Engineer: The target is nitrogen regulatory protein P-II from Alphaproteobacteria: MTLPGTERTRVEILVDAPLVPQIVTLLGKHAIRGHTVMPTLSGEGEAGTWDDDLITSAQHKVTVLVVAEPGKADAFIEDIRPLLDSYGLIVMLSTINVLRPEKFA

The starting binder is a nanobody: QVQLVESGGGLVQAGGSLRLSCAASGRSFRIIAMGWFRQAPGKERDIVAAIDWKSGKPYYADSVKGRFTISRDNAKNTVYLQMNSLKPEDTAVYYCNALYLNLDSGMKELSWGQGTQVTVSS

Modelled complex:
Amino acid sequence: MTLPGTERTRVEILVDAPLVPQIVTLLGKHAIRGHTVMPTLSGEGEAGTWDDDLITSAQHKVTVLVVAEPGKADAFIEDIRPLLDSYGLIVMLSTINVLRPEKFA
Amino acid sequence: QVQLVESGGGLVQAGGSLRLSCAASGRSFRIIAMGWFRQAPGKERDIVAAIDWKSGKPYYADSVKGRFTISRDNAKNTVYLQMNSLKPEDTAVYYCNALYLNLDSGMKELSWGQGTQVTVSS
């Protein structure tokens, strides 16, 4: 347990790269001001495989990392919930404590 | 920083066609994906179409499937949106975007164009 008011929601979203701008647009709708787009090297899911190999024509998937105030995160999650199947999203949530809570208001 | 310049917008009658273009330029970058969004007055900006740069796999909003086609020219760093069977509800400012790898920083970055107006009259 840490100082009061430091708990935030960490959201990790595995998504096809062309759909990242839609994710960012929805984050902005909920006044979530920061995100990080992290690469993936390769993977496999029900819809097939992906990688970032320059030789293959496989599609690209990335992870969007978000840390947000829990109320904003909850609202954002409700907007993306209908997109889970159509966009093929994998969304993971965890509760974390941040050292600079004012950056994630 | 990658700059995106849209062109091809304008006024067209319902049932008509327009072709939008968006060219990416800048230093030391590699395009990962490009796409088109639109925003009508009083509405939120929303996806229209997107394309994975390497594979060419397209994605479309339900409202434009069968009418709009996204494509790209790898050599020109340019994405296109062919808009057919236009309807008044397609009236909006259309924005190009790109997700790209900044080769100087190693970061994946997102850029938006300034937008081009498309107006579809009855």
């Amino acid at each position: 347990m840490t100082l009061p008011g430091t708990e935030r929601t960490r959201v990790e979203i595995l998504v096809d790269a062309p759909l990242v701008p839609q994710i960012v647009t929805l984050l902005g709708k909920h006044a979530i001001r920061g995100h990080t787009v992290m690469p993936t090297l390769s993977g496999e899911g029900e819809a097939g495989t992906w990688d970032d190999d320059l030789i293959t024509s496989a599609q690209h998937k990335v992870t969007v990392l978000v840390v947000a105030e829990p109320g904003k995160a909850d609202a954002f999650i409700e907007d993306i919930r209908p997109l889970l199947d159509s966009y093929g999203l994998i969304v993971m949530l965890s509760t974390i404590n941040v050292l600079r809570p004012e950056k994630f208001a | 920083q990658v700059q995106l310049v849209e062109s091809g917008g304008g006024l067209v009658q319902a049932g008509g066609s327009l072709r939008l273009s968006c060219a990416a330029s800048g230093r030391s970058f590699r395009i990962i994906a490009m796409g088109w969004f639109r925003q009508a007055p009083g509405k939120e900006r929303d996806i229209v179409a997107a394309i994975d740069w390497k594979s060419g796999k397209p994605y479309y909003a339900d409202s434009v499937k069968g009418r709009f086609t996204i494509s790209r020219d790898n050599a020109k760093n340019t994405v296109y949106l062919q808009m057919n069977s236009l309807k008044p509800e397609d009236t909006a400012v259309y924005y190009c975007n790109a997700l790209y790898l900044n080769l100087d920083s190693g970061m994946k970055e997102l850029s938006w164009g300034q937008g081009t107006q498309v107006t579809v009259s009855s």

How does it sit?

Analyst: Every structure and binding outcome here is a computed prediction, not a measurement. Numbering runs sequentially along each chain, without an antibody scheme.

The binder's A33, A50, N97, L99 and L110 gather around the target's helical stretch from A17 to V24, joined by framework residues F37, I47 and W112. In CDR2, binder D52 and K54 engage the target loop leading to H60, while binder Y59 hydrogen-bonds to target D16 and Q59 and lies against P18 and L19.

Engineer: Is K57R, in CDR2, a gain, a loss or neutral for binding?

Analyst: Neutral, as predicted. Arginine keeps lysine's hydrogen bond to target Q59 and adds some packing there, but one long, positive side chain seems as good as the other. The starting sequence remains the working design.

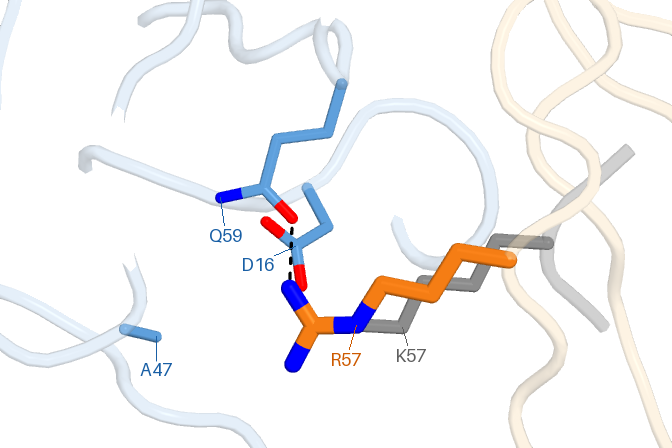
K57R is shown near target D16 and Q59, with the old side chain gray, the new one orange and target residues blue. These views use one predicted model apiece and draw its polar contacts as dashes; only those that persist from model to model count as bonds in the text.

Engineer: Do D52S, S55N and Y59F in CDR2, with K108S in CDR3, reduce affinity?

Analyst: No, predicted affinity seems steady. Binder S52 gives up the hydrogen bonds to target H60, and N55 only grazes the target. Lacking a hydroxyl, F59 loses its bonds to target D16 and Q59 but rests against L19 and Y87. Position 108 shifts from target V62 to V37. Those hydrogen bonds may be dispensable, or gains may offset losses. The changes are not kept.

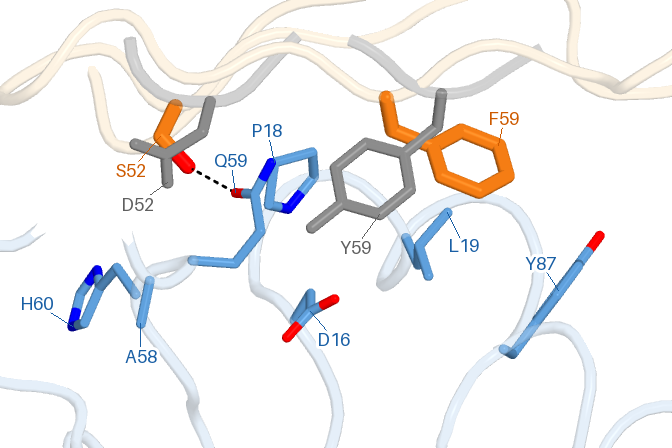
Y59F and D52S are shown with target D16, L19, Q59, H60 and Y87.

Engineer: Tell me whether the variant with K54E, S55G, Y59L and L99S gains or loses affinity.

Analyst: It loses a great deal of predicted affinity and is dropped. No reliable pose emerges, so only the old contacts offer clues. Binder K54 held the target loop, Y59 covered target P18 and L19, and L99 lay against target A17 and V20. Reversing a charge while removing hydrophobic surface could weaken both regions.

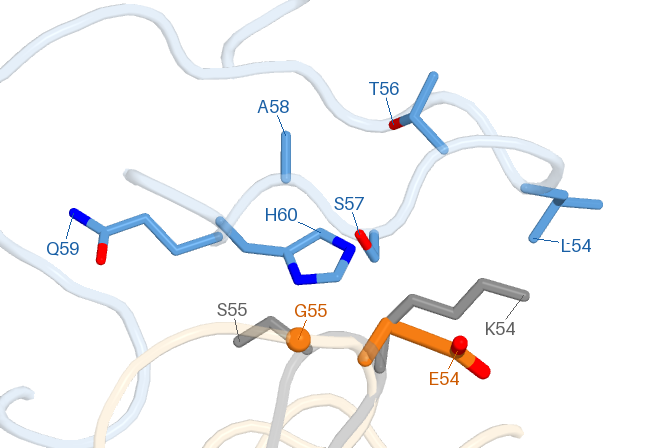
K54E and S55G are laid onto the earlier design's pose, beside target L54, T56 and H60.

Engineer: Would you expect A33Y, S55A, Y59I and K108R to loosen the binder's hold?

Analyst: Yes, the modelled hold loosens sharply, leaving the placement uncertain and the working design as it was. In CDR1, A33 fits against target A17 and P18, where tyrosine may lack room. Isoleucine also removes binder Y59's ring and hydroxyl, so the blame cannot be assigned.

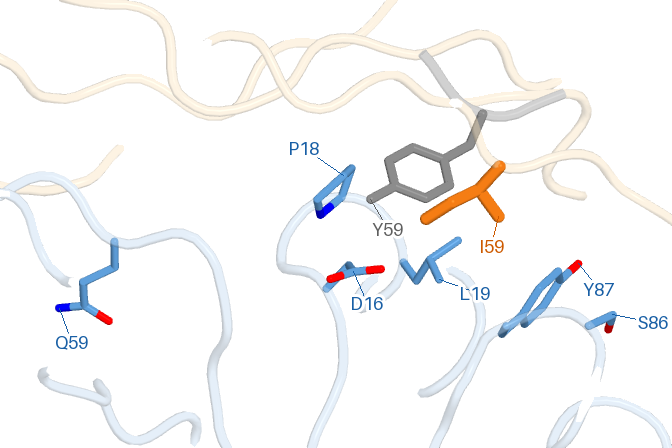
Y59I is shown with target D16, P18, L19 and Q59.

Engineer: Is binding enhanced by R30D in CDR1 with L99D, K108M and L110R in CDR3?

Analyst: No, predicted binding is greatly diminished, and the variant is set aside without a trustworthy pose. The binder's leucines covered target A17, V20, P21 and V24. Burying charges against that nonpolar patch is probably costly, though the other changes may contribute.

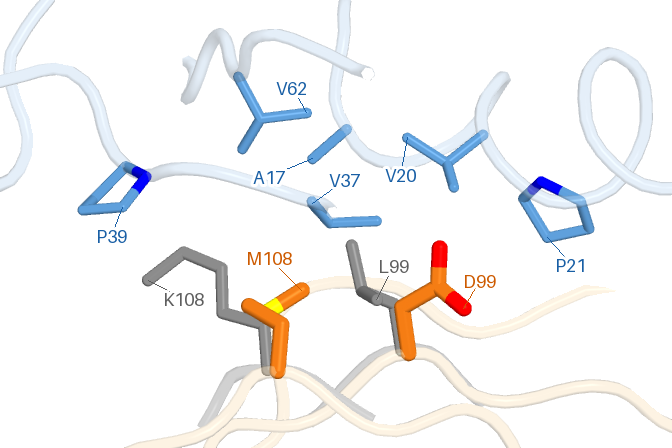
L99D and K108M are laid onto the earlier design's pose, near target A17, V20, V37 and V62.

Engineer: Does K108V alone tighten or loosen the modelled complex?

Analyst: It tightens the modelled complex greatly. Lysine leaned on target V62, whereas valine sits against target V37 and P39. A compact hydrophobic side chain probably suits this surface because it packs without bringing a charge along. Binder K54 stops packing against target L54, yet this variant becomes the working design.

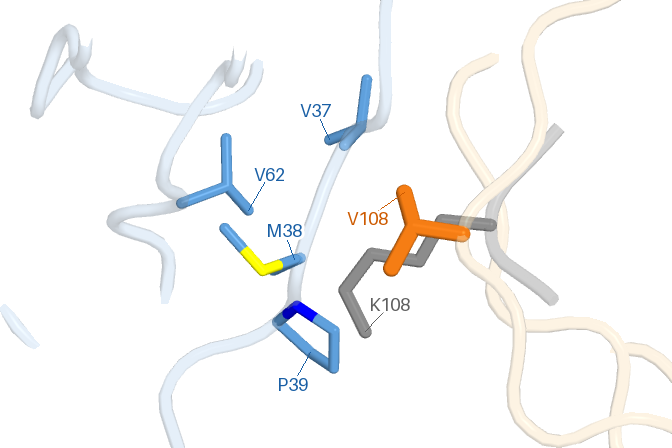
K108V is shown with target V37, M38, P39 and V62.

Engineer: How would you label M107Q, next door: gain, loss or neutral?

Analyst: Neutral in the prediction. Neither methionine nor glutamine makes lasting contact with the target, which may explain the indifference. M107 stays.

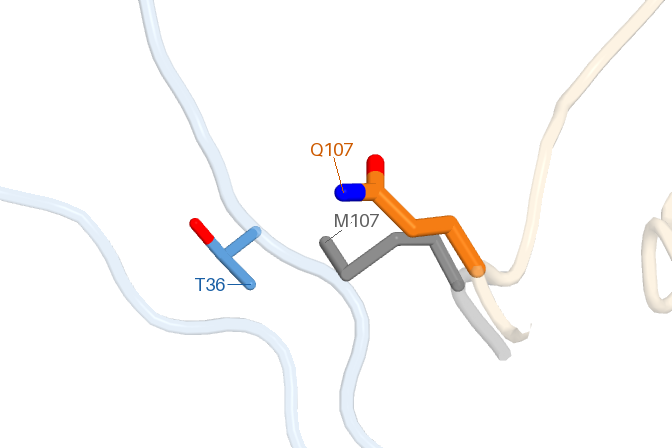
M107Q is shown with target T36.

Engineer: Does combining I32H, Y59E, L99F and V108K reduce affinity?

Analyst: Yes, predicted affinity falls steeply, and the binder docks differently. Its residue 32 leaves target H60, E59 moves to target P82, and F99 lands on target D16 and L19. The restored K108 trades target V37 and P39 for a salt bridge with D16, close to the target's positive K61. A new salt bridge need not mean a better interface, and the variant is discarded.

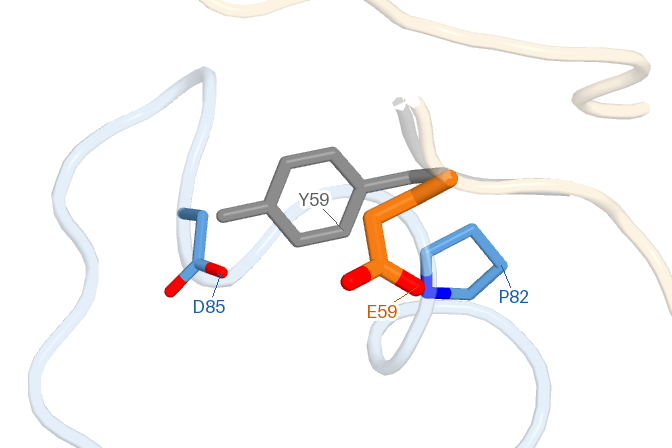
Y59E is shown near target P82 and D85, with the old binder laid onto the new pose.

Engineer: Does the variant with I32L, P58A, L103Y and S105T gain or lose affinity?

Analyst: It gains predicted affinity and becomes the working design. In CDR1, L32 still lies against target H60 and adds a backbone hydrogen bond to it. Binder R30 gains a salt bridge with target D52 and packing against L54, while binder K54 bonds to target D51's backbone. Binder positions 58, 103 and 105 make no consistent contact before or after. Leucine may seat CDR1 better, but the other changes could act indirectly.

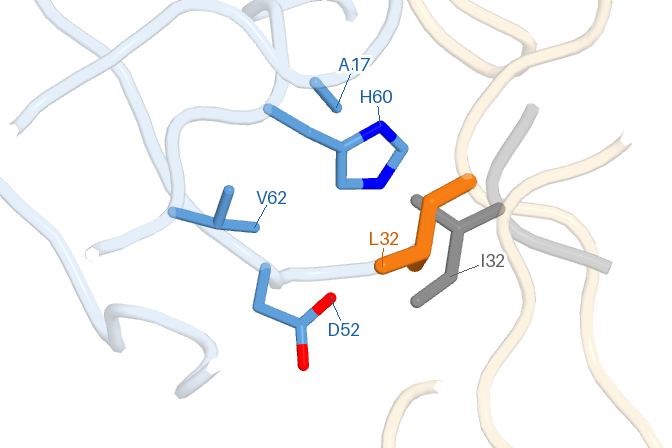
I32L is shown with target A17, D52, H60 and V62.

Engineer: Would you expect L32P, S55D, Y59R and V108F to loosen the hold?

Analyst: Yes, the predicted hold is far looser, with no dependable pose, so none is kept. Proline constrains the backbone and lacks an amide hydrogen, which could disrupt L32's bond to target H60. The other changes put new charges beside target Q59 and D16 and a bulky ring where valine met target V37 and P39.

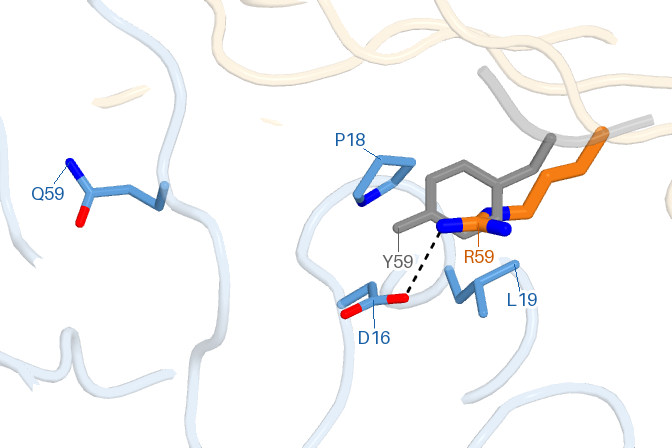
Y59R is shown with target D16, P18, L19 and Q59.

Engineer: Is binding enhanced by A50W, K57S, L99V and V108Y?

Analyst: No, it is predicted to be much diminished, and the working design stands. With the placement unresolved, crowding is only a guess: tryptophan replaces a small residue against target P18, and tyrosine replaces another against target V37 and P39. Meanwhile, V99 has less reach toward target A17 and V20.

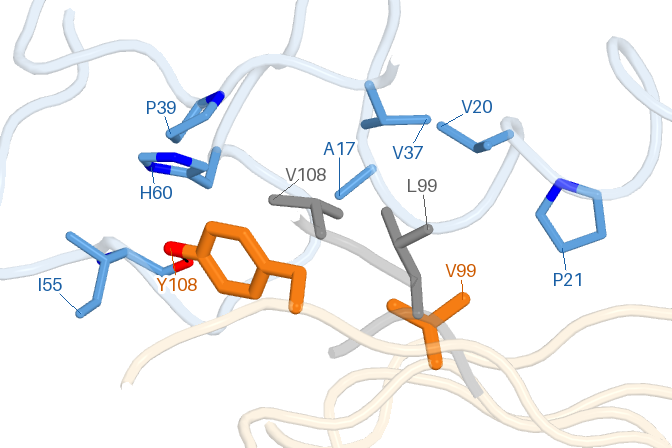
V108Y and L99V are shown with target A17, V20, V37 and P39.

Engineer: Do A33F, I51Y, K54L and L99I tighten or loosen the complex?

Analyst: They loosen the modelled complex severely, leave no clear pose and are not adopted. In the working design, K54 forms a salt bridge with target D51 and hydrogen bonds along that loop, which a leucine side chain cannot supply. F33 may also crowd target A17 and P18, but neither effect is isolated.

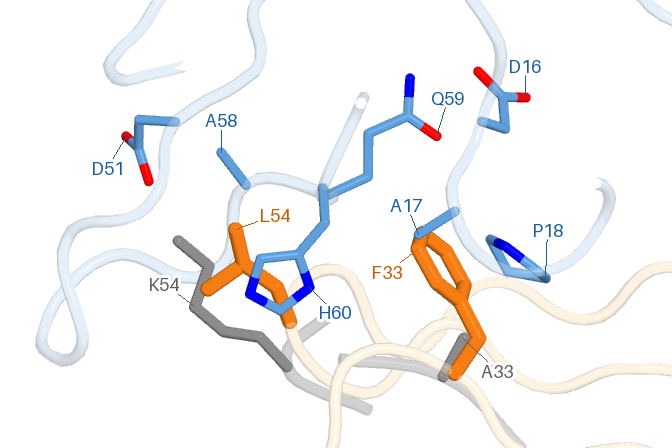
K54L and A33F are laid onto the earlier design's pose, near target A17, P18, D51 and H60.

Engineer: Is N97H, at the base of CDR3, a gain, a loss or neutral?

Analyst: A predicted loss, so N97 stays. Both side chains touch target P21, so the local contact does not explain it. Binder K54 loses its hydrogen bond and packing with target T56, suggesting that the larger ring may nudge the binder.

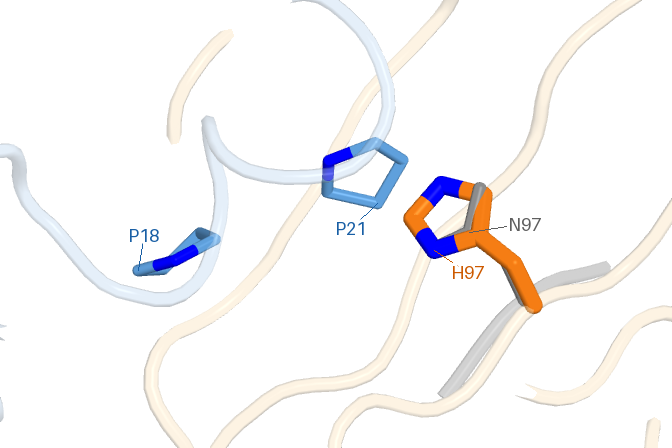
N97H is shown with target P18 and P21.

Engineer: Do R30D, D52E, K57E and Y59K reduce affinity?

Analyst: Yes, computed affinity drops a long way, and the variant is dropped. Binder K59 gains a salt bridge with target D16, but D30 loses the one with target D52, and binder K54 loses its own with target D51. Binder E52 keeps only part of aspartate's contacts, and L32's bond to target H60 disappears. Added negative charge probably suits this acidic target loop poorly.

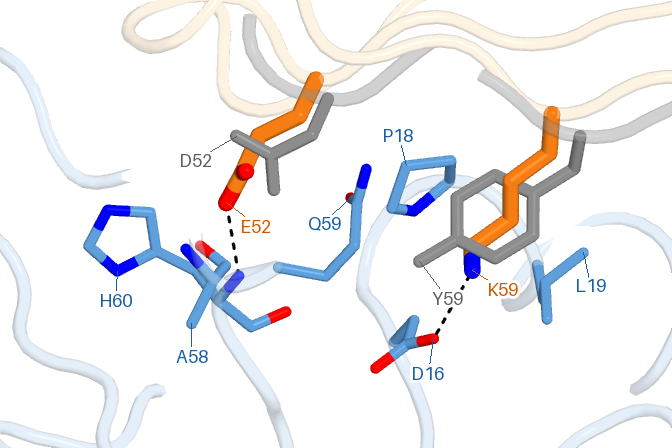
Y59K and D52E are shown with target D16, L19, Q59 and H60.

Engineer: Tell me whether R30N, L32Q, L99F and L110W together gain or lose affinity.

Analyst: They lose heavily in predicted affinity and are not carried forward. No convincing pose is available to explain it. Asparagine cannot keep R30's salt bridge with target D52, glutamine alters the packing at target H60, and the aromatic rings may be too large for the leucines' places on the target helix.

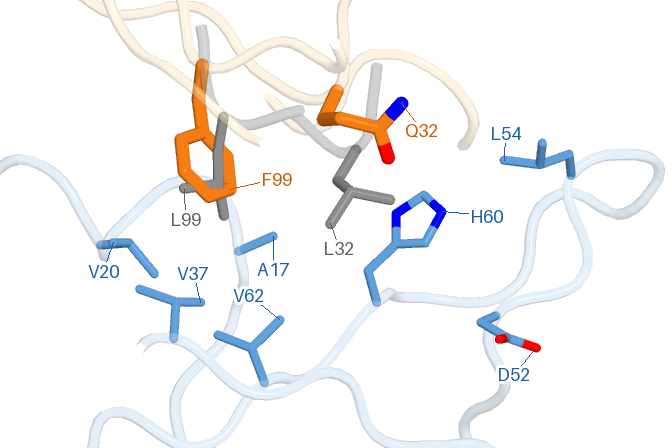
L99F and L32Q are shown with target A17, V20, D52 and H60.

Engineer: Would you expect Y59E alone to loosen the hold?

Analyst: Yes, the modelled hold loosens, so Y59 stays. Glutamate still touches target L19, but loses the packing on target D16 and P18 and the hydrogen bonds to D16 and Q59. It also puts a negative charge beside D16. Since phenylalanine was tolerated in an earlier combination, repulsion and the missing ring may matter more than the hydroxyl.

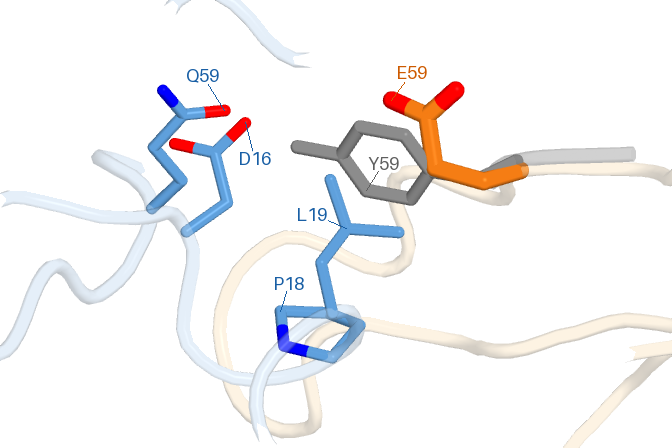
Y59E is shown with target D16, P18, L19 and Q59.

Engineer: Which design comes out best overall?

Analyst: The one carrying K108V, I32L, P58A, L103Y and S105T, which has a confidently modelled interface and is predicted to bind far better than the start: QVQLVESGGGLVQAGGSLRLSCAASGRSFRILAMGWFRQAPGKERDIVAAIDWKSGKAYYADSVKGRFTISRDNAKNTVYLQMNSLKPEDTAVYYCNALYLNYDTGMVELSWGQGTQVTVSS

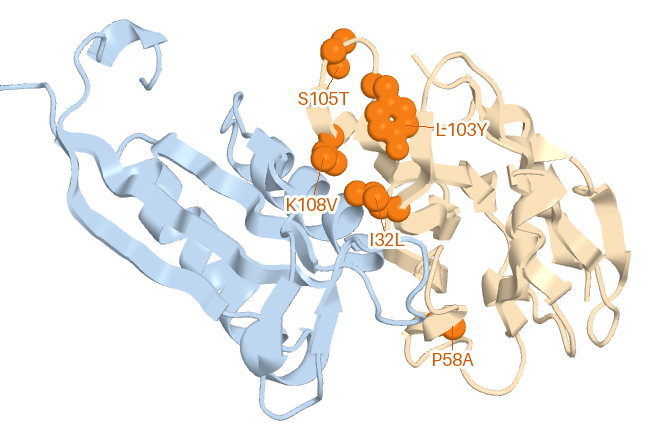
The final complex shows the target in pale blue and the binder in pale orange, with side chains that differ from the start as orange spheres.

Engineer: What does this target want from a binder?

Analyst: The predictions favor modestly sized hydrophobic residues on its nonpolar face. The clearest case is valine at binder position 108, against target V37 and P39. Single changes also support tyrosine over glutamate at binder 59, and asparagine over histidine at 97.

Combined changes suggest, less firmly, keeping leucines at binder 99 and 110 and alanines at 33 and 50 against the target helix. They also favor binder L32 beside target H60, with positive R30 and K54 facing target D52 and D51. Binder positions 57 and 107 show some tolerance.

The predictions argue against adding acids near the target's aspartates, placing charges on its nonpolar patch, or forcing large rings where smaller side chains already fit.